# Mutating an antibody Fv against a cupin

Target cupin: MCDASGTATGTVQIENARTRVTEWRFKKRGDNTGWHRHDYDYVVVPLFDGALQIKLPGGEEITAQLQNGVPYFREFGVEHDVLSANDFECAFVEIEFLDKAR

Starting Fv: VH: EVQLVQSGAEVKKPGASVKVSCKASGYTFTDHDIHWVRQAPGQGLEWIGGIDPKTGNPVYRRKFQGRVTMTADTSTSTVYMELSSLRSEDTAVYYCARAEGQRYLGVWGQGTLVTVSS VL: DVQVTQSPSSLSASVGDRVTITCRSSQSLSEEVLRLTLSWYLHKPGKAPQLLIYEADKLHSGVPDRFSGSGSGTDFTLTISSLQPEDFATYYCMQSYDQLFTFGQGTKVEIK

Structure prediction before any mutation:
């Protein structure tokens, strides 16, 4: 029941006409963002060394290995549910480019 | 011209590991992800995982997680895929391919046959 | 759990025939995103796969213009307007999802 809407905490830290910055914080393994679609291109900056489990359409899953402070870029249109695969509290910062959507 | 050149065929026993290389040329190595796709005899194409050579961060299809390791060496413009605990079902041609904007695979290596037989 | 489904699984045709292969994507993404992330590949025995079509309908550099792609909604089509002897191959559609690359099961085209 606690996983119906995502158990990770998303906190918008910056939002203006060009950019939205959200911190996603996961207290434990299996905490998740909930299913969502990215309507904008975005960058993720991990604040940890570790892994994310990512659930994708059609029941597919992938595991991404990440390093603290090492960002990655994704184009819009991604739909997924992102879960912590770590045995410790972790977070990442998500930076969306609001003036390049669609 | 963009090229991906892979290491030669391998014959392995069950339980062993194999490491396939993919040397890139003709472009800025760190500007594009490299993905690995295999085709077992009589089967279709199956994506295994990929790596961002700028960061060294891999992503793996869950089915291979725990058995596959992908690395990148920017000094030689080479990506490696290592698959461990091999089984006969891992017999396949393994391809590396360069992603274009994370949406399609525009350039492919020539393939590396890995044969796993007892 | 289906991401992309191709039909037919195989076909036989003569040189000069018009050939049509279809690919249906999972309806979990917007139609624009499905089109932008859909590509077609040709694979001949003993050779590397080749990109033919990207973004559903854009012809990759060096690909003959007898190949074309189209699609709306979740249904996408690869067409070979006049089949040539060198077009004997297996054809795959592929849909990308957040770094995951999902191939259709393939369509083998045999020349009579």
């Amino acid at each position: 029941m606690c996983d119906a809407s995502g158990t990770a905490t998303g906190t918008v830290q910056i939002e203006n006409a060009r950019t939205r910055v959200t911190e996603w914080r996961f207290k434990k393994r299996g905490d998740n963002t909930g299913w969502h679609r990215h309507d904008y291109d975005y960058v993720v900056v991990p604040l940890f060394d570790g892994a994310l489990q990512i659930k994708l359409p059609g029941g597919e899953e992938i595991t991404a290995q990440l390093q603290n402070g090492v960002p990655y870029f994704r184009e819009f249109g991604v739909e997924h549910d992102v879960l912590s695969a770590n045995d410790f509290e972790c977070a990442f910062v998500e930076i969306e480019f609001l003036d390049k959507a669609r | 011209e963009v090229q991906l050149v892979q290491s030669g065929a391998e014959v392995k026993k069950p339980g062993a590991s194999v490491k396939v290389s993919c040397k890139a040329s003709g472009y800025t190595f760190t500007d594009h992800d490299i993905h690995w796709v295999r085709q077992a005899p009589g089967q279709g194409l199956e994506w295994i995982g990929g790596i961002d050579p700028k960061t060294g961060n891999p992503v793996y299809r869950r089915k291979f997680q725990g058995r596959v390791t992908m690395t990148a060496d920017t000094s030689t413009s080479t990506v490696y895929m290592e698959l461990s605990s091999l089984r006969s079902e891992d017999t396949a041609v393994y391809y590396c391919a360069r992603a274009e904007g994370q949406r399609y695979l525009g350039v492919w290596g020539q393939g590396t046959l890995v044969t796993v037989s007892s | 759990d289906v991401q992309v489904t191709q039909s037919p699984s195989s076909l036989s045709a003569s040189v000069g025939d018009r050939v049509t292969i279809t690919c249906r994507s999972s309806q979990s993404l917007s139609e624009e995103v499905l089109r932008l992330t859909l590509s077609w590949y040709l694979h001949k025995p003993g050779k590397a796969p080749q990109l033919l079509i990207y973004e559903a309908d854009k012809l990759h550099s060096g690909v003959p213009d007898r190949f074309s792609g189209s699609g709306s909604g979740t249904d996408f089509t690869l067409t070979i307007s006049s089949l040539q002897p060198e077009d004997f191959a297996t054809y795959y559609c592929m849909q990308s999802y957040d770094q995951l690359f999902t191939f259709g099961q393939g369509t083998k085209v045999e020349i009579k």

The site lies mostly on the cupin's strands. Hydrophobic Leu56 and Ile62 sit near acidic Glu60 and Glu61, and the heavy chain (HC) pairs backbone to backbone along target residues 61 to 65. Both HC and the light chain (LC) reach the mixed charged and nonpolar stretch from target Arg74 to His80.

Numbering is sequential along each chain, with no antibody scheme applied. All structures and binding changes here are computational predictions, with no measurement behind them.

## Candidate 1

With HC G101R and LC L100M, the modelled interaction gets stronger, and this becomes the working design. HC Gly101 has no stable contact, whereas arginine reaches a salt bridge with target Glu75. LC Met100 covers target Leu56, Glu60 and Ile62, as leucine does. HC Gln102 and LC Ser28 give up contacts. The new charge pair may explain the gain, but neither mutation is tested alone.

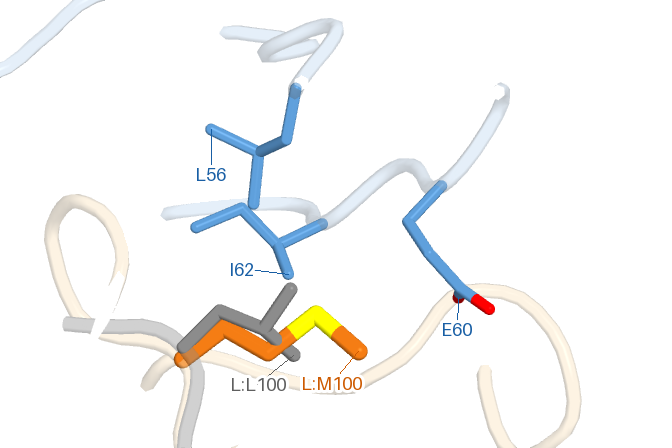
LC L100M, with the old side chain gray, the new one orange, and target Leu56, Glu60 and Ile62 blue. Only one of the repeated predictions is pictured each time, with dashes for its possible hydrogen bonds; the text counts only contacts that most of the models share.

## Candidate 2

LC E32D and M100L are predicted to diminish binding sharply, so both are dropped. LC Glu32 rests against target Phe76, a contact the shorter aspartate loses, and LC Asp98 slips off target Leu56. Leucine at LC 100 keeps methionine's partners, making lost reach at LC 32 the likelier cause.

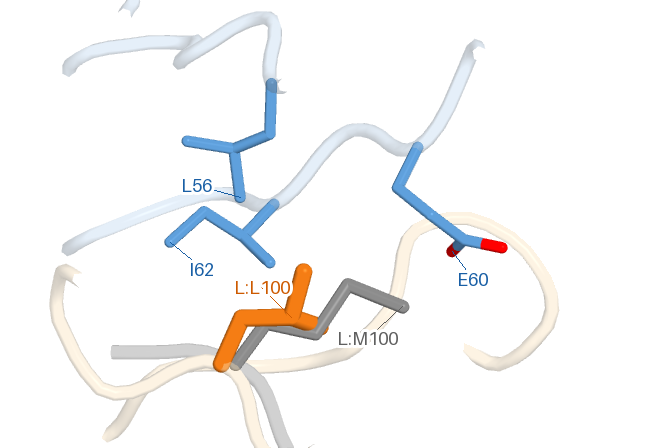
LC M100L beside target Leu56, Glu60 and Ile62.

## Candidate 3

HC R103L with LC L36V makes the modelled interaction much weaker. In the working design, which stays, HC Arg103 forms a salt bridge with target Glu75 and hydrogen-bonds to the backbone of target Phe76, a residue LC Leu36 also touches. The candidate cannot be placed reliably, so blaming the missing charge or shorter side chains is only inference.

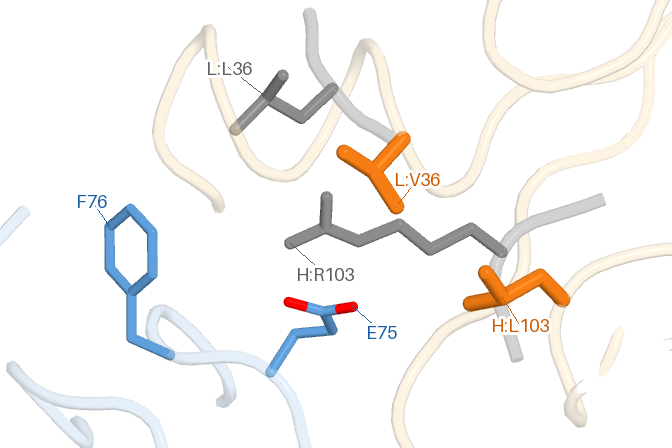
HC R103L and LC L36V near target Glu75 and Phe76.

## Candidate 4

Combining HC R101K and R103Y with LC D98W and M100Q greatly diminishes predicted binding, and none is kept. No trustworthy pose emerges. The mutations replace the arginines facing target Glu75, remove the aspartate bonded to target His80, and put a polar amide by target Leu56 and Ile62. Any of these could contribute.

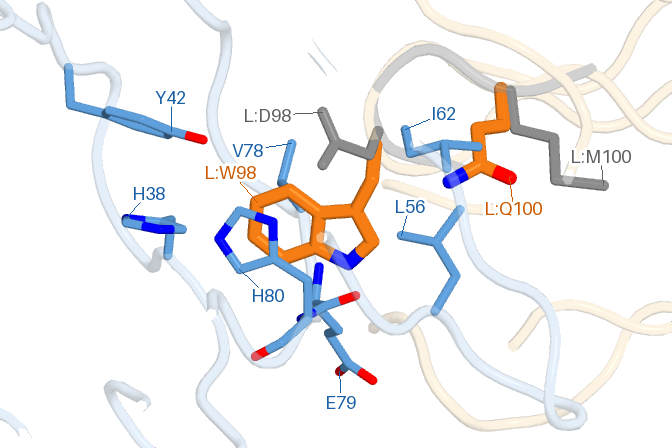
LC D98W and M100Q overlaid on the working design's pose, near target Leu56, Ile62, Val78 and His80.

## Candidate 5

HC P58T joins LC S30R, E32A and M100S, and the modelled interaction gets far weaker. The set is discarded, and its binding geometry is uncertain. Alanine and serine may be too small to replace LC Glu32 against target Phe76 and LC Met100 against target Leu56 and Ile62. The new arginine might also repel nearby target Arg37.

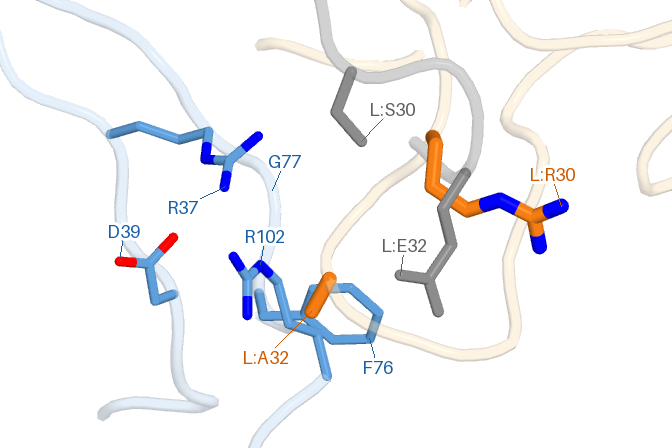
LC E32A and S30R overlaid on the working design's pose, near target Arg37 and Phe76.

## Candidate 6

For HC D52N and N57A, predicted binding falls steeply, so the working design stands. HC Asn57 lies against target Gln65 and hydrogen-bonds to target Gln67, which an alanine side chain cannot do. HC Asp52 has no lasting target contact but could support the loop. Without a dependable pose, both explanations are tentative.

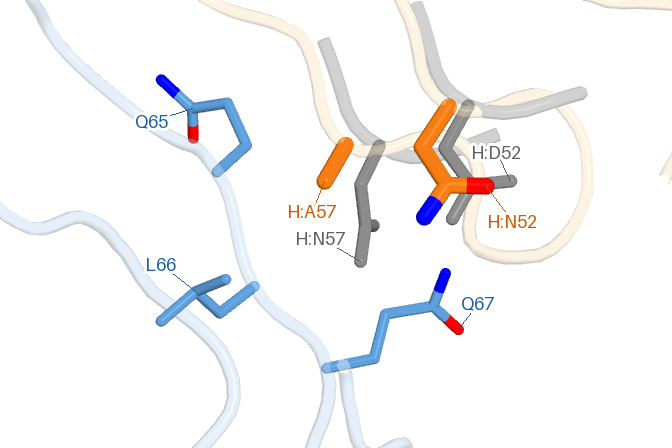
HC N57A and D52N overlaid on the working design's pose, by target Gln65, Leu66 and Gln67.

## Candidate 7

HC P58S and LC Y97L are predicted to boost binding, and both carry forward. Serine keeps the backbone hydrogen bond to target Gln65, although packing on that residue by HC positions 58 and 57 is lost. LC Leu97, like tyrosine, only grazes target Leu56 and Pro57. The contacts do not explain the gain.

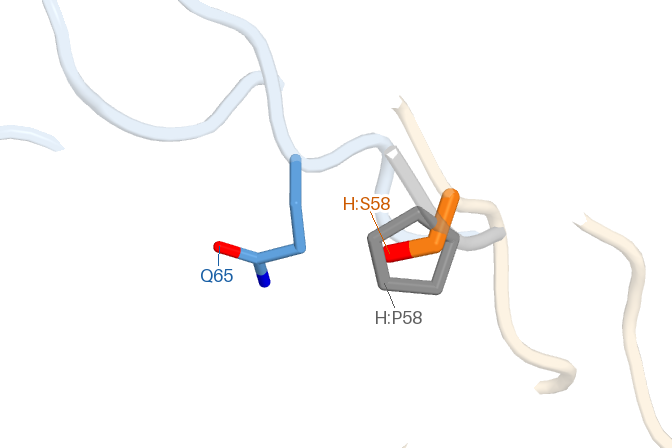
HC P58S next to target Gln65.

## Candidate 8

With HC R103V and LC L29H, the modelled interaction becomes much weaker, and the pair is rejected. Valine cannot reproduce the salt bridge to target Glu75, while histidine puts a polar ring where leucine meets target Glu79. There is no reliable pose, but the result echoes the earlier replacements of HC Arg103.

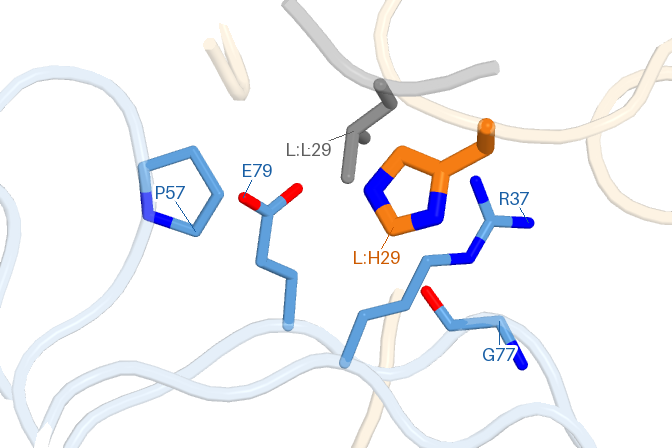
LC L29H among target Arg37, Pro57, Gly77 and Glu79.

## Candidate 9

HC F29S, D33E, P53L and Q102L together strengthen the modelled interaction, giving a new working design. HC Gln102 only brushes target Arg74, whereas leucine packs against it, plausibly using the hydrocarbon part of the arginine. HC Arg103 loses its bond to the target Phe76 backbone. The other mutated positions make no stable target contact before or after, though they could act through loop shape.

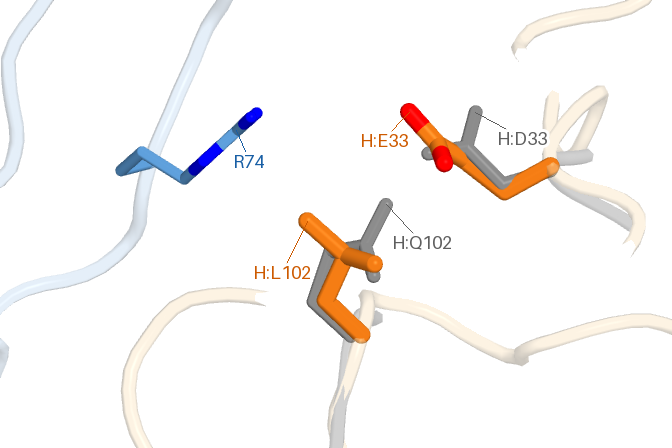
HC Q102L and D33E with target Arg74.

## Candidate 10

HC S58Y plus LC V33I, L36W and D98R is predicted to diminish binding greatly and is set aside. LC Arg98 gains a salt bridge to target Glu79 but forfeits aspartate's links to target Arg74 and His80. HC Arg101 also loses target Glu75. The new aromatic residues add packing, and HC Glu33 pairs with target Arg74, apparently without making up for the losses.

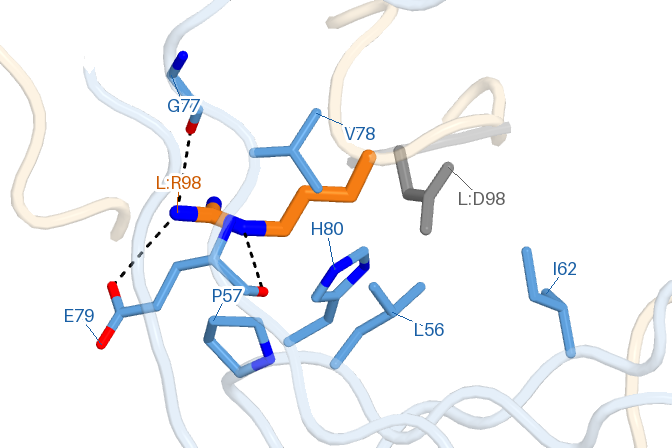
LC D98R with target Leu56, Pro57, Val78, Glu79 and His80.

## Candidate 11

Under HC S58L and V59Q with LC S30Q and L97F, the modelled interaction gets far weaker, so nothing is retained. HC Val59 sits against target Ile62, which glutamine merely skims, and HC Asn57 loses its bond to the target Gln67 backbone. These losses may outweigh new packing by HC Leu58 on target Gln65 and LC Gln30 on target Arg37.

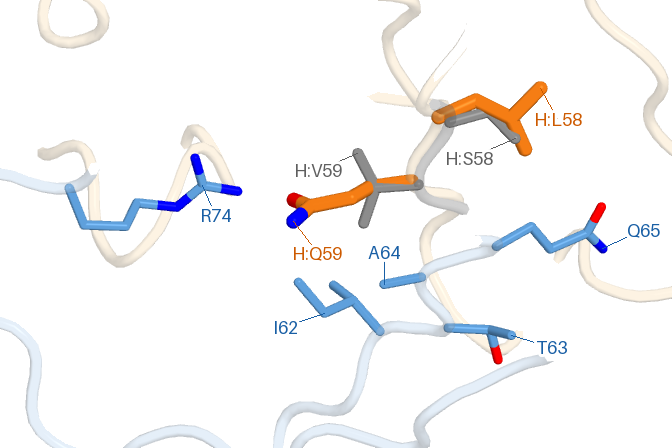
HC S58L and V59Q along target Ile62 to Gln65, with Arg74.

## Candidate 12

LC S28N and M100N diminish predicted binding and are not adopted. LC Asn100 still touches target Leu56 but lacks methionine's contacts with Glu60 and Ile62, suggesting it is too short and polar for this patch. LC 28 loses its faint contacts, and LC Gln99 its hydrogen bond to target Arg74, although HC picks up contacts elsewhere.

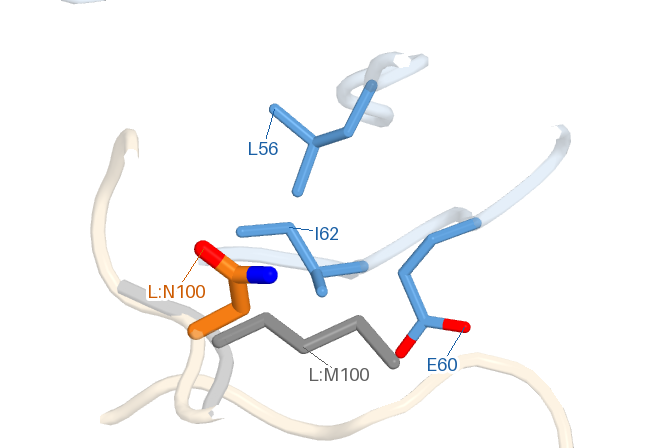
LC M100N facing target Leu56, Glu60 and Ile62.

## Candidate 13

LC V33S with D98W weakens the modelled interaction, leaving the working design unchanged. Tryptophan lies against target Glu75, Gly77 and Val78 and bonds to the Gly77 backbone, but aspartate's links to target Arg74 and His80 disappear. LC Gln99 also lets go of Arg74, and serine hardly reaches Gly77. Bulk seems a poor substitute for this polar network.

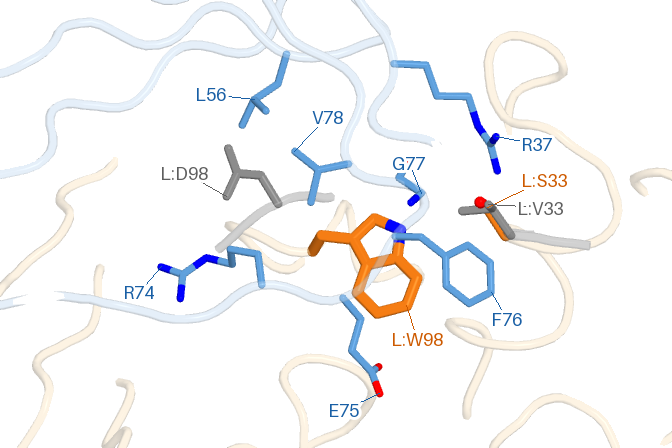
LC D98W and V33S around target Arg74, Glu75, Gly77 and Val78.

## Candidate 14

HC R101G and LC M100L leave predicted binding about the same, and neither is taken up. Glycine gives up the salt bridge to target Glu75, while leucine keeps methionine's partners. This undoes candidate 1 at no clear cost, perhaps because other contacts compensate: HC Glu33 pairs with target Arg74, HC Leu102 meets target Phe73, and HC Arg103 bonds to the target Phe76 backbone.

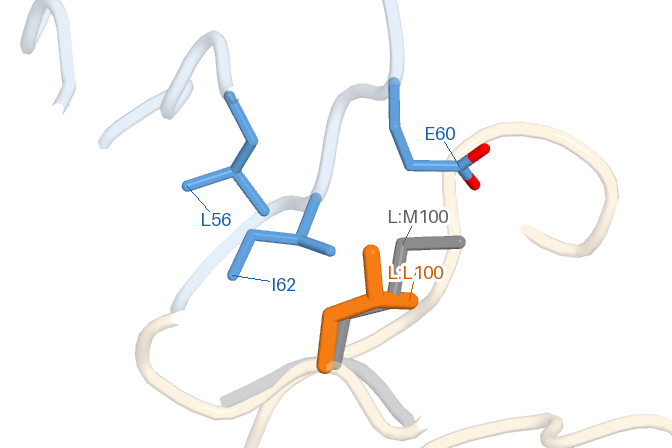
LC M100L against target Leu56, Glu60 and Ile62.

## Candidate 15

After LC S28T and L29D, the modelled interaction is essentially unchanged, so the working design stays. LC Asp29 trades leucine's packing on target Glu79 for a salt bridge to target Arg37, yet remains near the negative Glu79. Attraction and repulsion may cancel. LC Thr28 loses only marginal contacts.

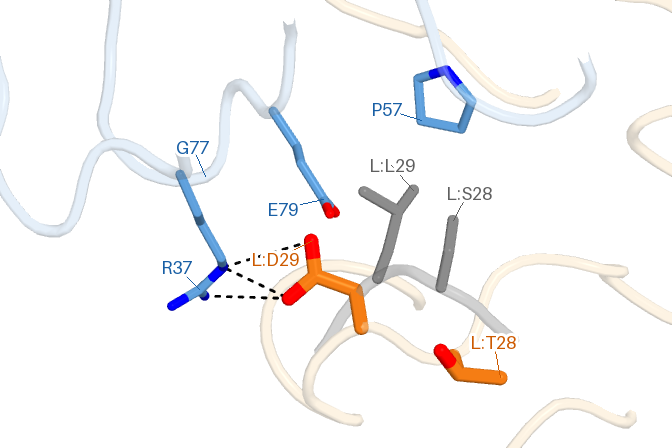
LC L29D and S28T near target Arg37, Pro57 and Glu79.

## Candidate 16

HC S58T and LC L29Y bring a large drop in predicted binding and are discarded. Threonine preserves the backbone bond to target Gln65, and tyrosine extends leucine's contact with target Glu79 to Pro57, Gly77 and Val78. These contacts offer no clear reason for the loss.

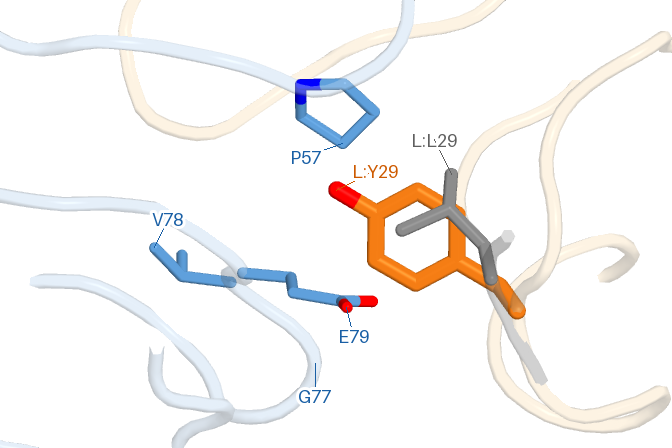
LC L29Y with target Pro57, Gly77, Val78 and Glu79.

## Candidate 17

With HC G56E and V59L, the modelled interaction gets much weaker, and both are dropped. HC 59 shifts from target Ile62 to Ala64, and HC Asn57 loses its hydrogen bonding to target Gln67. HC Glu56, like glycine, scarcely meets Gln67. Either the larger side chain at HC 59 or the loss of glycine's flexibility could be displacing the loop.

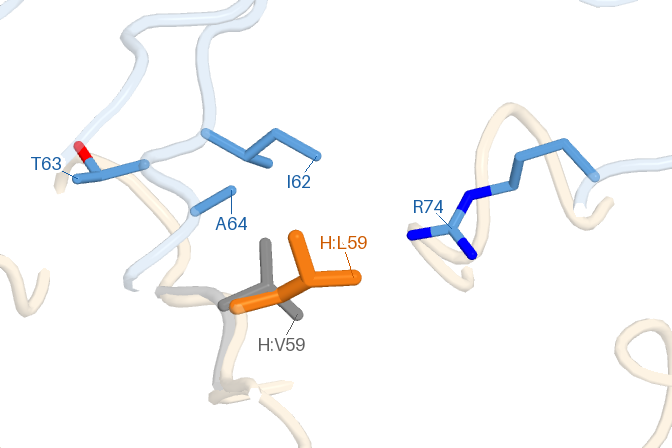
HC V59L beside target Ile62, Thr63, Ala64 and Arg74.

## What the predictions favor

The best design is candidate 9, which includes the mutations of candidates 1 and 7 and is predicted to bind far more strongly than the start. It carries HC F29S, D33E, P53L, P58S, G101R and Q102L, plus LC Y97L and L100M.

Final Fv: VH: EVQLVQSGAEVKKPGASVKVSCKASGYTSTDHEIHWVRQAPGQGLEWIGGIDLKTGNSVYRRKFQGRVTMTADTSTSTVYMELSSLRSEDTAVYYCARAERLRYLGVWGQGTLVTVSS VL: DVQVTQSPSSLSASVGDRVTITCRSSQSLSEEVLRLTLSWYLHKPGKAPQLLIYEADKLHSGVPDRFSGSGSGTDFTLTISSLQPEDFATYYCMQSLDQMFTFGQGTKVEIK

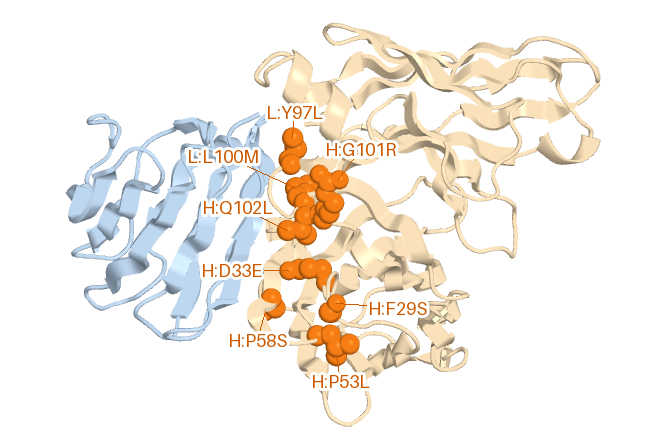
The final complex, with the target pale blue, the binder pale orange, and side chains that differ from the start as orange spheres.

Because mutations come in groups, the preferences at single positions are inferences. The predictions favor backbone pairing of HC 58, 60 and 62 with target Gln65, Thr63 and Glu61, flanked by HC Asn57 bonding to target Gln67. They also favor matched charges: HC Arg61 and Arg62 at target Glu60 and Glu61, HC Arg103 at target Glu75, and LC Asp98 at target Arg74 and His80, supported by LC Gln99. HC Arg101 appears dispensable in the final background.

For packing, the models prefer compact valine at HC 59 on target Ile62, methionine or leucine at LC 100 across target Leu56 and Ile62, and possibly leucine at HC 102 on target Arg74. LC Glu32 and Leu36 supply the reach to target Phe76.

The predictions argue against uncharged residues at HC 103, polar ones at LC 100, bulky or positive ones at LC 98, longer ones at HC 59 and rings at LC 29. Added contact elsewhere does not appear to repay the loss of these charge pairs and hydrogen bonds.